# Sequence variants of a minibinder against a phosphatase domain

The starting design is a 64-residue minibinder that rests two helices against its target, a phosphotyrosine protein phosphatase I domain-containing protein from the FCB group. All structures and binding outcomes here are computed predictions, not measurements.

Target sequence: MDKKKVIFICTGNACRSQMAEGLLRHMAGNKFEVYSAGSHPSRLHPASVAVMAEWGIDIAHHKSEPINNYLDTGIDIAITVCDNAQQSCPTFPGNVEQIHWGLDDPYHGWEADPQDLPPYRETRDELKKRIEGFLLGKEIITKKVNKI

Starting design: SPIPEYFRRLRTMILERDVEMGYEFLRFVRKYVERELSEEEKREANPVLDELERQIDRVKAEQQ

Backbone model:
């Protein structure tokens, strides 16, 4: 049986959805194909890279992409991670499970500074909890995430 | 110390030929080095950052 395809969606595909993609792929990439996209894509945020690196998860190769790139890929589960994305998310073809996690925007400008990392860590930590709950609800044993 | 992981991320950005992110993340790592590392640790880290910057510069030149 093919892996179920999960996409995380936010507005810019810079922070929340990118971290979520990295986390789910790390924790359960053996069970899911994981993607992320934005309703108004921008680019991967360097603070997202930094806080994921603290947990040894490499997202530096991730790209910010429009949702339309994924409408024909057979998405099974779509998870919106901000309120604006929930309202603007197009309908995926097929029988797609829709989930919404309204997380606060960690954004503090494009210039990443070590002093500004705490909101990005809070987002990462909240996403880990949400993903753990998602996986528990799917009866999937999680891969542990360790700080470096 | 997250420094080894930050260096790996810079190398990933160079391999992806992502010049803009490379410079932005390099600036972040240089700030981290200046604020969080001892003088001995700076002496070890700064030459690596200088070499990584030269690699980003090379990618930029190749794209022009």
């Amino acid at each position: 049986m093919d892996k179920k395809k999960v996409i995380f969606i936010c507005t810019g595909n810079a922070c929340r959805s990118q971290m979520a993609e990295g986390l789910l792929r790390h924790m359960a990439g053996n069970k899911f194909e994981v993607y992320s996209a934005g309703s108004h894509p921008s680019r991967l945020h360097p603070a997202s890279v930094a806080v994921m690196a603290e947990w040894g998860i490499d997202i530096a190769h991730h790209k910010s992409e429009p949702i339309n790139n994924y409408l024909d890929t057979g998405i099974d589960i779509a998870i919106t991670v901000c309120d604006n994305a929930q309202q603007s998310c197009p309908t995926f073809p097929g029988n797609v499970e829709q989930i919404h996690w309204g997380l606060d925007d960690p954004y503090h400008g494009w210039e990443a500074d070590p002093q500004d990392l705490p909101p990005y860590r809070e987002t990462r930590d909240e996403l880990k909890k949400r993903i753990e709950g998602f996986l528990l609800g799917k009866e999937i044993i999680t891969k542990k995430v360790n700080k470096i | 110390s997250p420094i080894p992981e930050y260096f790996r991320r810079l190398r990933t950005m160079i391999l992806e030929r992502d010049v803009e992110m490379g410079y932005e993340f390099l600036r972040f790592v240089r700030k981290y080095v200046e604020r969080e590392l001892s003088e001995e640790e700076k002496r070890e880290a700064n030459p690596v950052l200088d070499e990584l910057e030269r690699q980003i510069d090379r990618v930029k030149a190749e794209q022009q």

The binder's first helix runs past target Val49, Ala53 and the loop holding Asp58, Ala60 and His61. Its second helix covers target Pro46 and Ala50 and reaches the stretch from Glu111 to Leu117. Binder Asp18, Glu20 and Glu24 form salt bridges with target Arg43.

Each trial is compared with the parent sequence, meaning the best design so far.

## Trial 1

If we put leucine in place of Met21 and isoleucine in place of Lys31, does the binder lose predicted affinity?

Result: Yes, predicted affinity falls sharply. In the parent, Met21 lies against target Leu44 and Pro46, while Lys31 pairs with target Glu111 and Asp113 and touches Pro114. The variant cannot be placed reliably. Isoleucine cannot form salt bridges, but either mutation could be responsible.

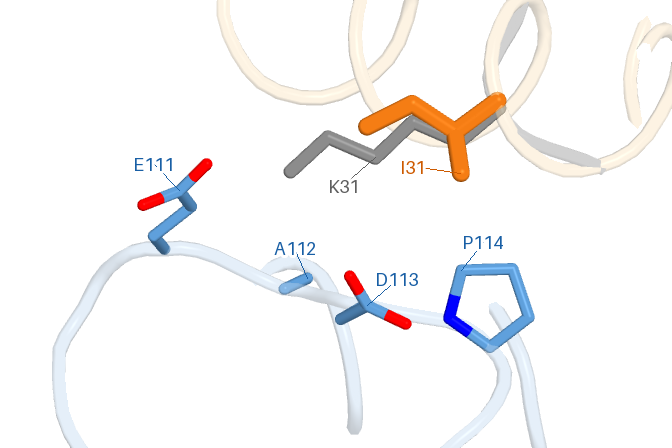
Isoleucine (orange) in place of Lys31 (gray), overlaid on the parent's pose, with target Glu111, Asp113 and Pro114 in blue. Each close-up shows one of several predicted models, with close polar atoms joined by dashes; only those that persist from model to model count as bonds in the text.

## Trial 2

True or false: tryptophan in place of binder Phe25 strengthens predicted binding.

Result: False; modelled binding gets much weaker. Phe25 sits on a nonpolar patch made of target Pro46, Val49 and Ala50. No dependable complex emerges with tryptophan, whose larger ring system may not fit there.

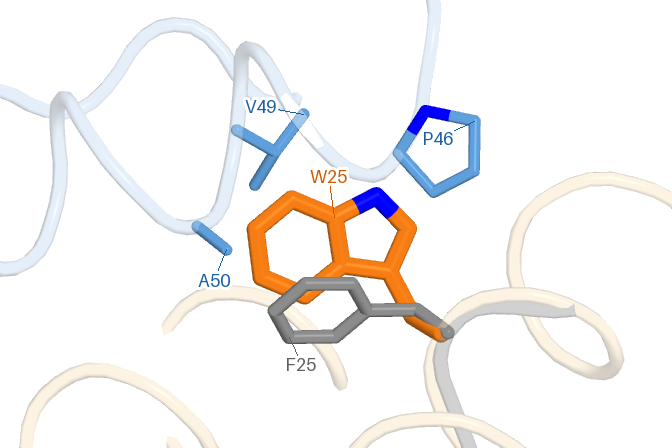
Tryptophan in place of Phe25, overlaid on the parent's pose beside target Pro46, Val49 and Ala50.

## Trial 3

What's the verdict on asparagine in place of binder Glu5?

Result: Favourable: predicted binding improves. Glu5, early in the first helix, touches target Ala53 and Ile148. Asparagine gives up Ile148 but stays against Ala53 and hydrogen-bonds to its backbone. Its amide can donate a hydrogen bond where glutamate cannot, which plausibly explains the gain. Elsewhere, binder Glu20 stops packing against target Arg43 but keeps its salt bridge. Asn5 is carried forward.

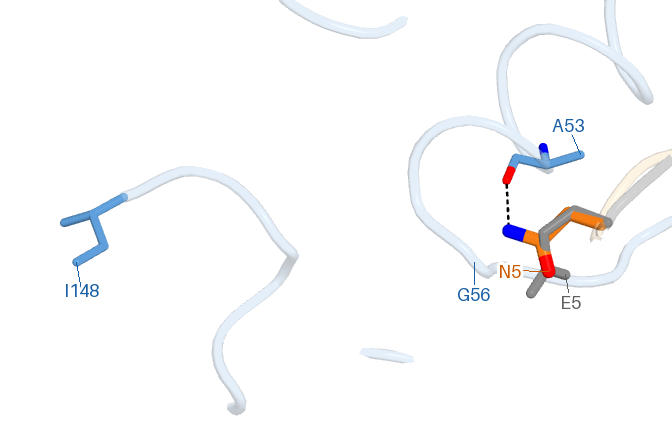
Asparagine in place of Glu5, with target Ala53, Gly56 and Ile148.

## Trial 4

A colleague expects isoleucine in place of binder Phe28 to weaken binding. Do the predictions agree?

Result: Yes, predicted binding is far poorer. From the second helix, Phe28 spans target Ala50, Ala112, Asp113, Pro114 and Leu117. The variant has no convincing placement, perhaps because a shorter, branched side chain cannot bridge these surfaces.

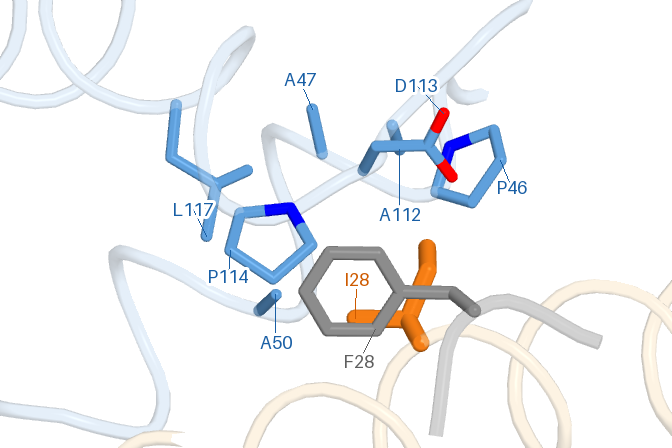
Isoleucine in place of Phe28, with target Ala50, Ala112, Pro114 and Leu117.

## Trial 5

Does aspartate in place of Phe28 hurt the binder's predicted binding?

Result: Yes, it hurts modelled binding badly, leaving the complex uncertain. Aspartate removes the ring and would bring a negative charge into a largely nonpolar site beside target Asp113. Both changes are probably costly.

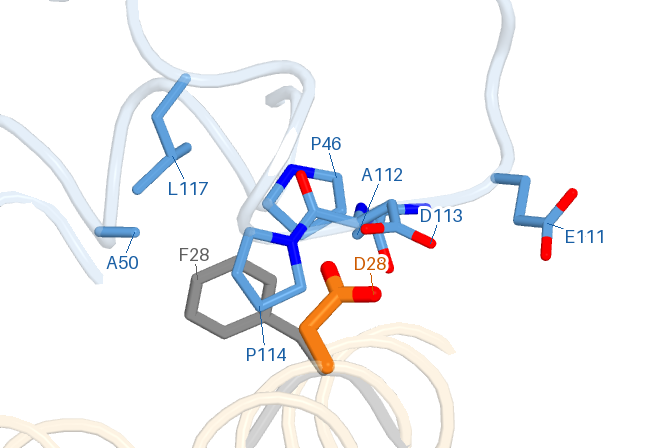
Aspartate in place of Phe28, overlaid on the parent's pose near target Ala50, Asp113 and Leu117.

## Trial 6

If we put glycine in place of binder Met13, do we lose predicted affinity?

Result: Yes, computed affinity drops steeply. Met13 covers target Val49 and Ala60, and the variant finds no reliable fit. Glycine offers no side chain for that surface and may also loosen the first helix.

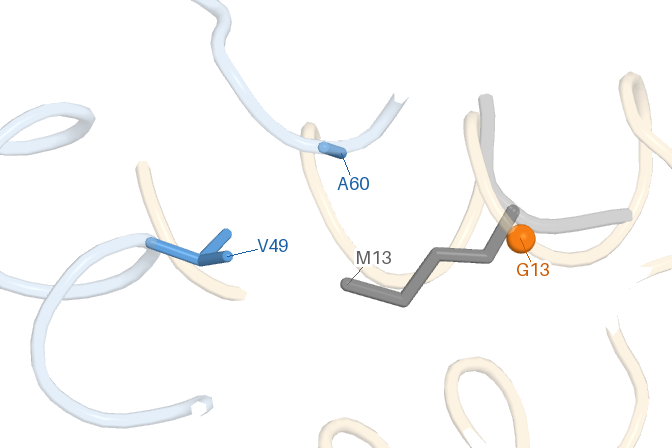
Glycine in place of Met13, overlaid on the parent's pose beside target Val49 and Ala60.

## Trial 7

True or false: with Asn5 now in the binder, tryptophan in place of Phe25 strengthens predicted binding.

Result: False; predicted binding is again far weaker, with no trustworthy arrangement. Asn5 apparently cannot compensate for a bulkier ring at target Pro46, Val49 and Ala50.

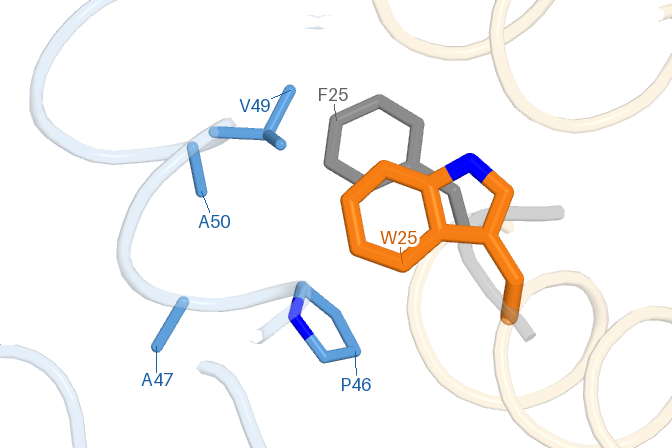
Tryptophan in place of Phe25, with target Pro46, Ala47, Val49 and Ala50.

## Trial 8

What's the verdict on a binder with alanine in place of Tyr6 and methionine in place of Phe28?

Result: Unfavourable, with much weaker predicted binding and no clear placement. Tyr6 lies on target Ala50 and Ala53, and Phe28 also meets Ala50. Removing both rings probably uncovers much of this patch, though their separate effects are unknown.

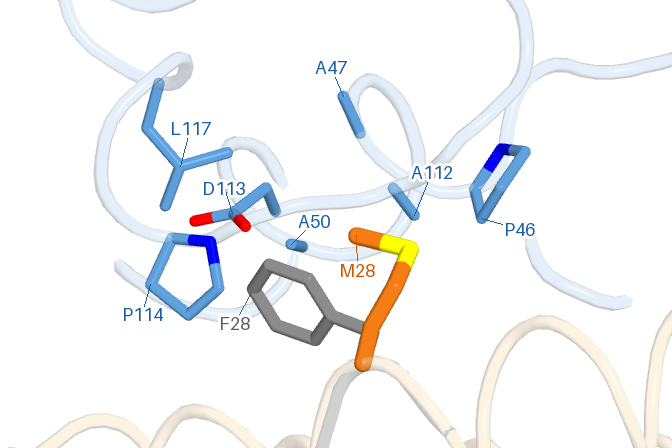
Methionine in place of Phe28, overlaid on the parent's pose near target Ala50, Pro114 and Leu117.

## Trial 9

Is a binder with tyrosine in place of Phe25 predicted to bind more poorly than the parent sequence, as a colleague thinks?

Result: Yes, computed binding is far worse, and the variant's position is unresolved. Tyrosine adds only a hydroxyl, which suggests that the site at target Pro46, Val49 and Ala50 tolerates little extra bulk or polarity.

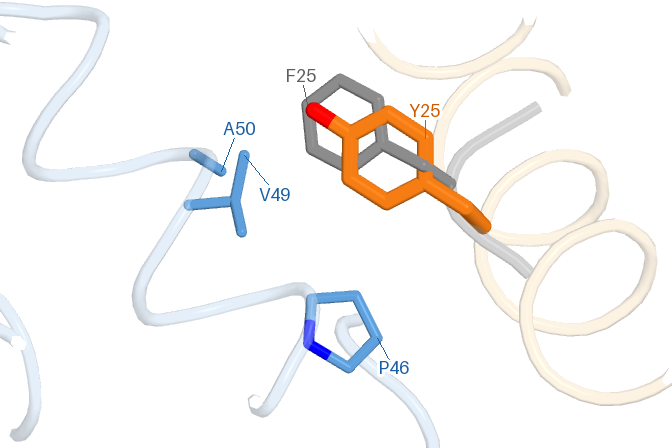
Tyrosine in place of Phe25, with target Pro46, Val49 and Ala50.

## Trial 10

Does glutamate in place of Lys31 hurt the binder's predicted binding?

Result: Yes, predicted binding suffers greatly, and no dependable complex forms. Lys31 makes salt bridges with target Glu111 and Asp113, so reversing its charge likely turns attraction into repulsion.

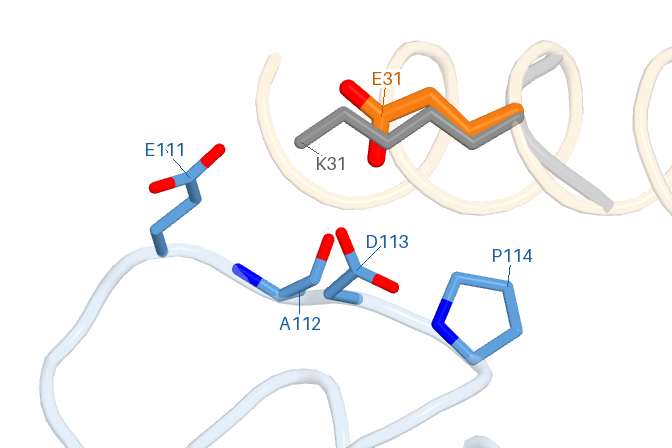
Glutamate in place of Lys31, overlaid on the parent's pose near target Glu111, Asp113 and Pro114.

## Trial 11

If we put tyrosine in place of Asn5 and asparagine in place of Phe28, does the binder lose predicted affinity?

Result: Yes, modelled affinity falls a long way, with no reliable placement. The binder loses both the amide that bonds to target Ala53 and the ring between target Ala50 and Leu117. Earlier trials make position 28 a suspect, but tyrosine may contribute.

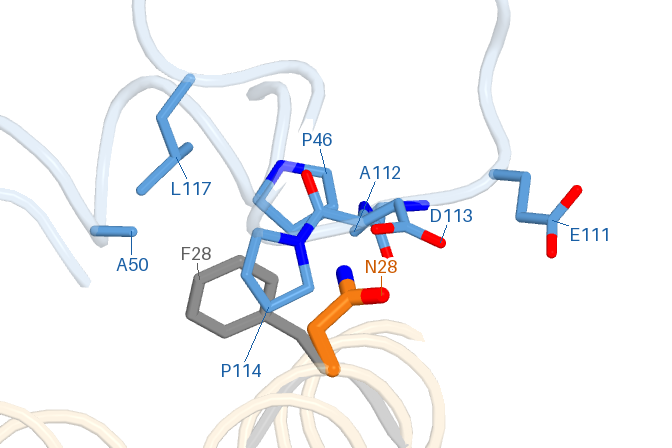
Asparagine in place of Phe28, overlaid on the parent's pose near target Ala50, Pro114 and Leu117.

## Trial 12

True or false: arginine in place of Glu24, together with glutamate in place of Arg35, strengthens the binder's predicted binding.

Result: True, predicted binding improves. On the second helix, position 24 gives up its salt bridge with target Arg43. The longer arginine rests against target Pro46 and Trp110 and hydrogen-bonds to the Trp110 backbone. Binder Arg27 takes over from Lys31 in pairing with target Glu111.

Position 35 trades a salt bridge with target Asp113 for a like charge beside it, which looks unhelpful. The new contacts may outweigh that cost, but neither mutation is tested alone. Both are carried forward.

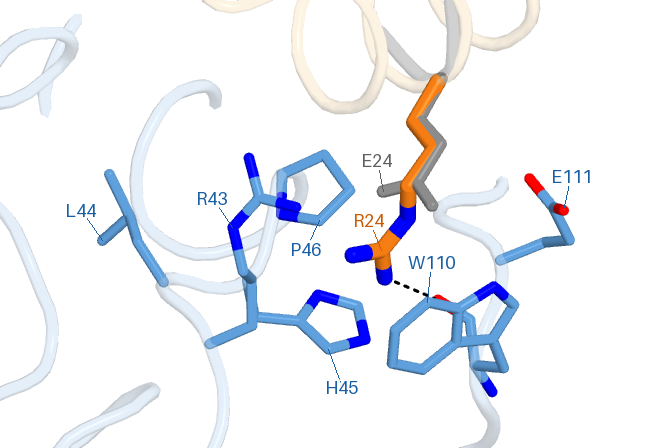
Arginine in place of Glu24, with target Arg43, Pro46, Trp110 and Glu111.

## Trial 13

What's the verdict on histidine in place of binder Thr12?

Result: Neutral. Predicted binding is about the same. Both side chains hydrogen-bond to target Asp58 and touch Ala60 and His61. Histidine also leans on Asp58, to no evident benefit, and the parent sequence keeps Thr12.

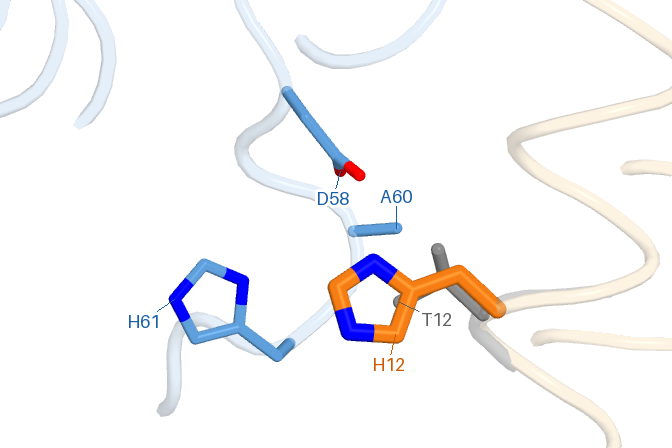
Histidine in place of Thr12, with target Asp58, Ala60 and His61.

## Trial 14

A colleague expects poorer binding from a binder with methionine in place of Thr12 and tyrosine in place of Arg24. Is that the prediction?

Result: Yes, modelled binding is much poorer, and the fit is uncertain. Methionine cannot replace threonine's hydrogen bond to target Asp58, and tyrosine may miss the backbone of target Trp110. Either could account for the decline.

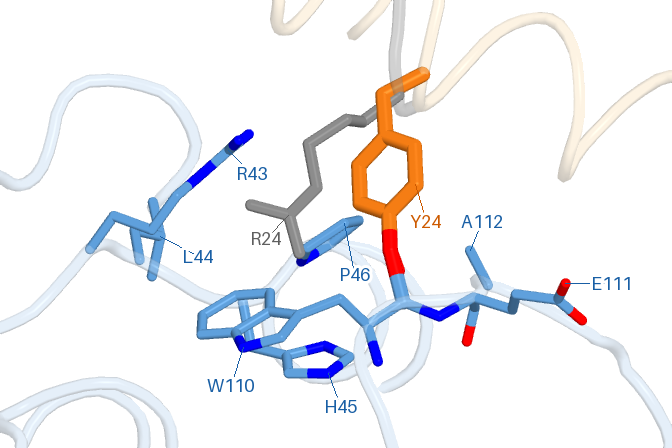
Tyrosine in place of Arg24, with target Arg43, Pro46 and Trp110.

## Trial 15

Does methionine in place of Lys31 hurt the binder's predicted binding?

Result: Yes, computed binding weakens severely, with no settled placement. In this parent, Lys31 pairs with target Asp113 and touches Pro114. Methionine has a similar shape but no charge, so the positive charge appears to be what matters.

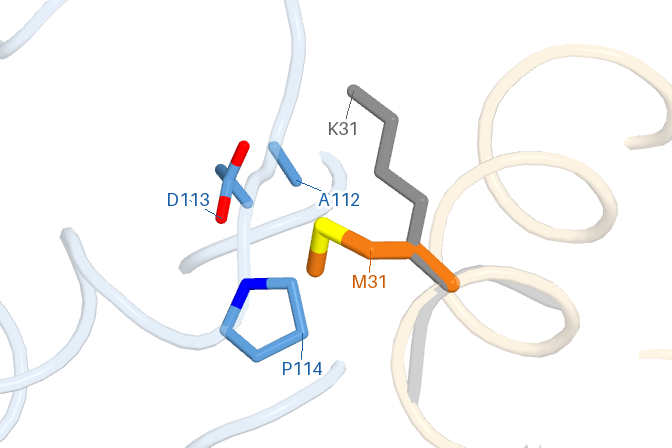
Methionine in place of Lys31, overlaid on the parent's pose near target Ala112, Asp113 and Pro114.

## Trial 16

If we put phenylalanine in place of binder Arg24, do we lose predicted affinity?

Result: Yes, predicted affinity falls heavily. The ring meets target Pro46, Ala47, Ala112 and Asp113, but the Trp110 contacts disappear and the binder shifts. Binder Asn5 loses target Ala53, and binder Tyr6 leaves target Ala50.

In exchange, binder Arg9 hydrogen-bonds to the backbone of target Ile57, while binder Met21 and Phe25 reach target Val49 and Ala53, respectively. These gains seemingly fail to repay the losses.

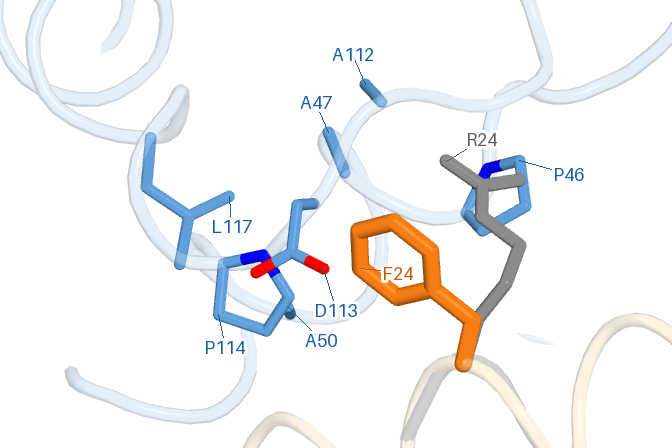
Phenylalanine in place of Arg24, with the parent overlaid on the new pose near target Pro46, Ala47, Ala112 and Asp113.

## Trial 17

True or false: glutamine in place of Glu16, with leucine in place of Met21, strengthens the binder's predicted binding.

Result: False; modelled binding is far weaker, without a credible complex. Glu16 touches target His61, and Met21 lies on target Leu44 and Pro46. Leucine also features in trial 1 and may fit less well than flexible methionine, but it is never tested alone.

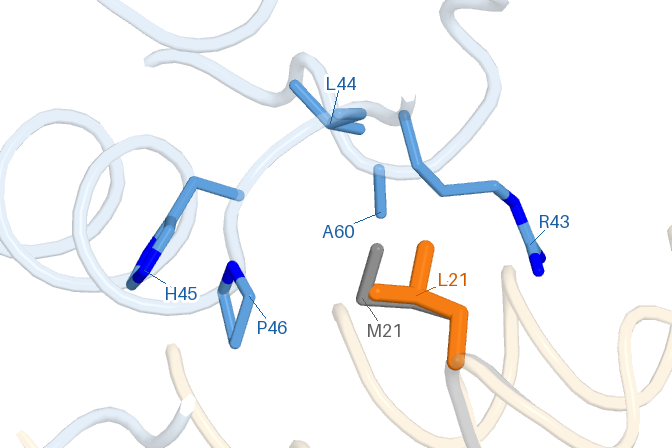
Leucine in place of Met21, overlaid on the parent's pose near target Leu44, His45 and Pro46.

## What this target wants

The best design comes from trial 12 and is predicted to bind far better than the start. It carries asparagine in place of Glu5, arginine in place of Glu24 and glutamate in place of Arg35.

Final design: SPIPNYFRRLRTMILERDVEMGYRFLRFVRKYVEEELSEEEKREANPVLDELERQIDRVKAEQQ

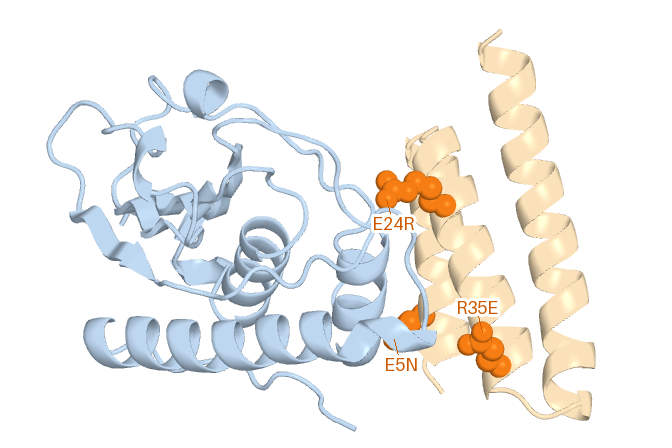
The final complex, with the target pale blue, the binder pale orange and the side chains that differ from the start as orange spheres.

The predictions favour a nonpolar core of binder Met13, Phe25 and Phe28 over the target surface around Pro46, Val49 and Ala50. Binder Tyr6 and Met21 also look worth keeping, though that evidence comes from paired mutations.

Around this core, they favour hydrogen-bond donors that reach the target backbone: binder Asn5 for Ala53 and binder Arg24 for Trp110. They also favour a positive charge at binder position 31, facing target Asp113. Position 12 accepts threonine or histidine, both of which bond to target Asp58.

In the binder, the predictions argue against larger rings at 25, smaller nonaromatic residues at 28, glycine at 13, phenylalanine at 24, and neutral or acidic side chains at 31.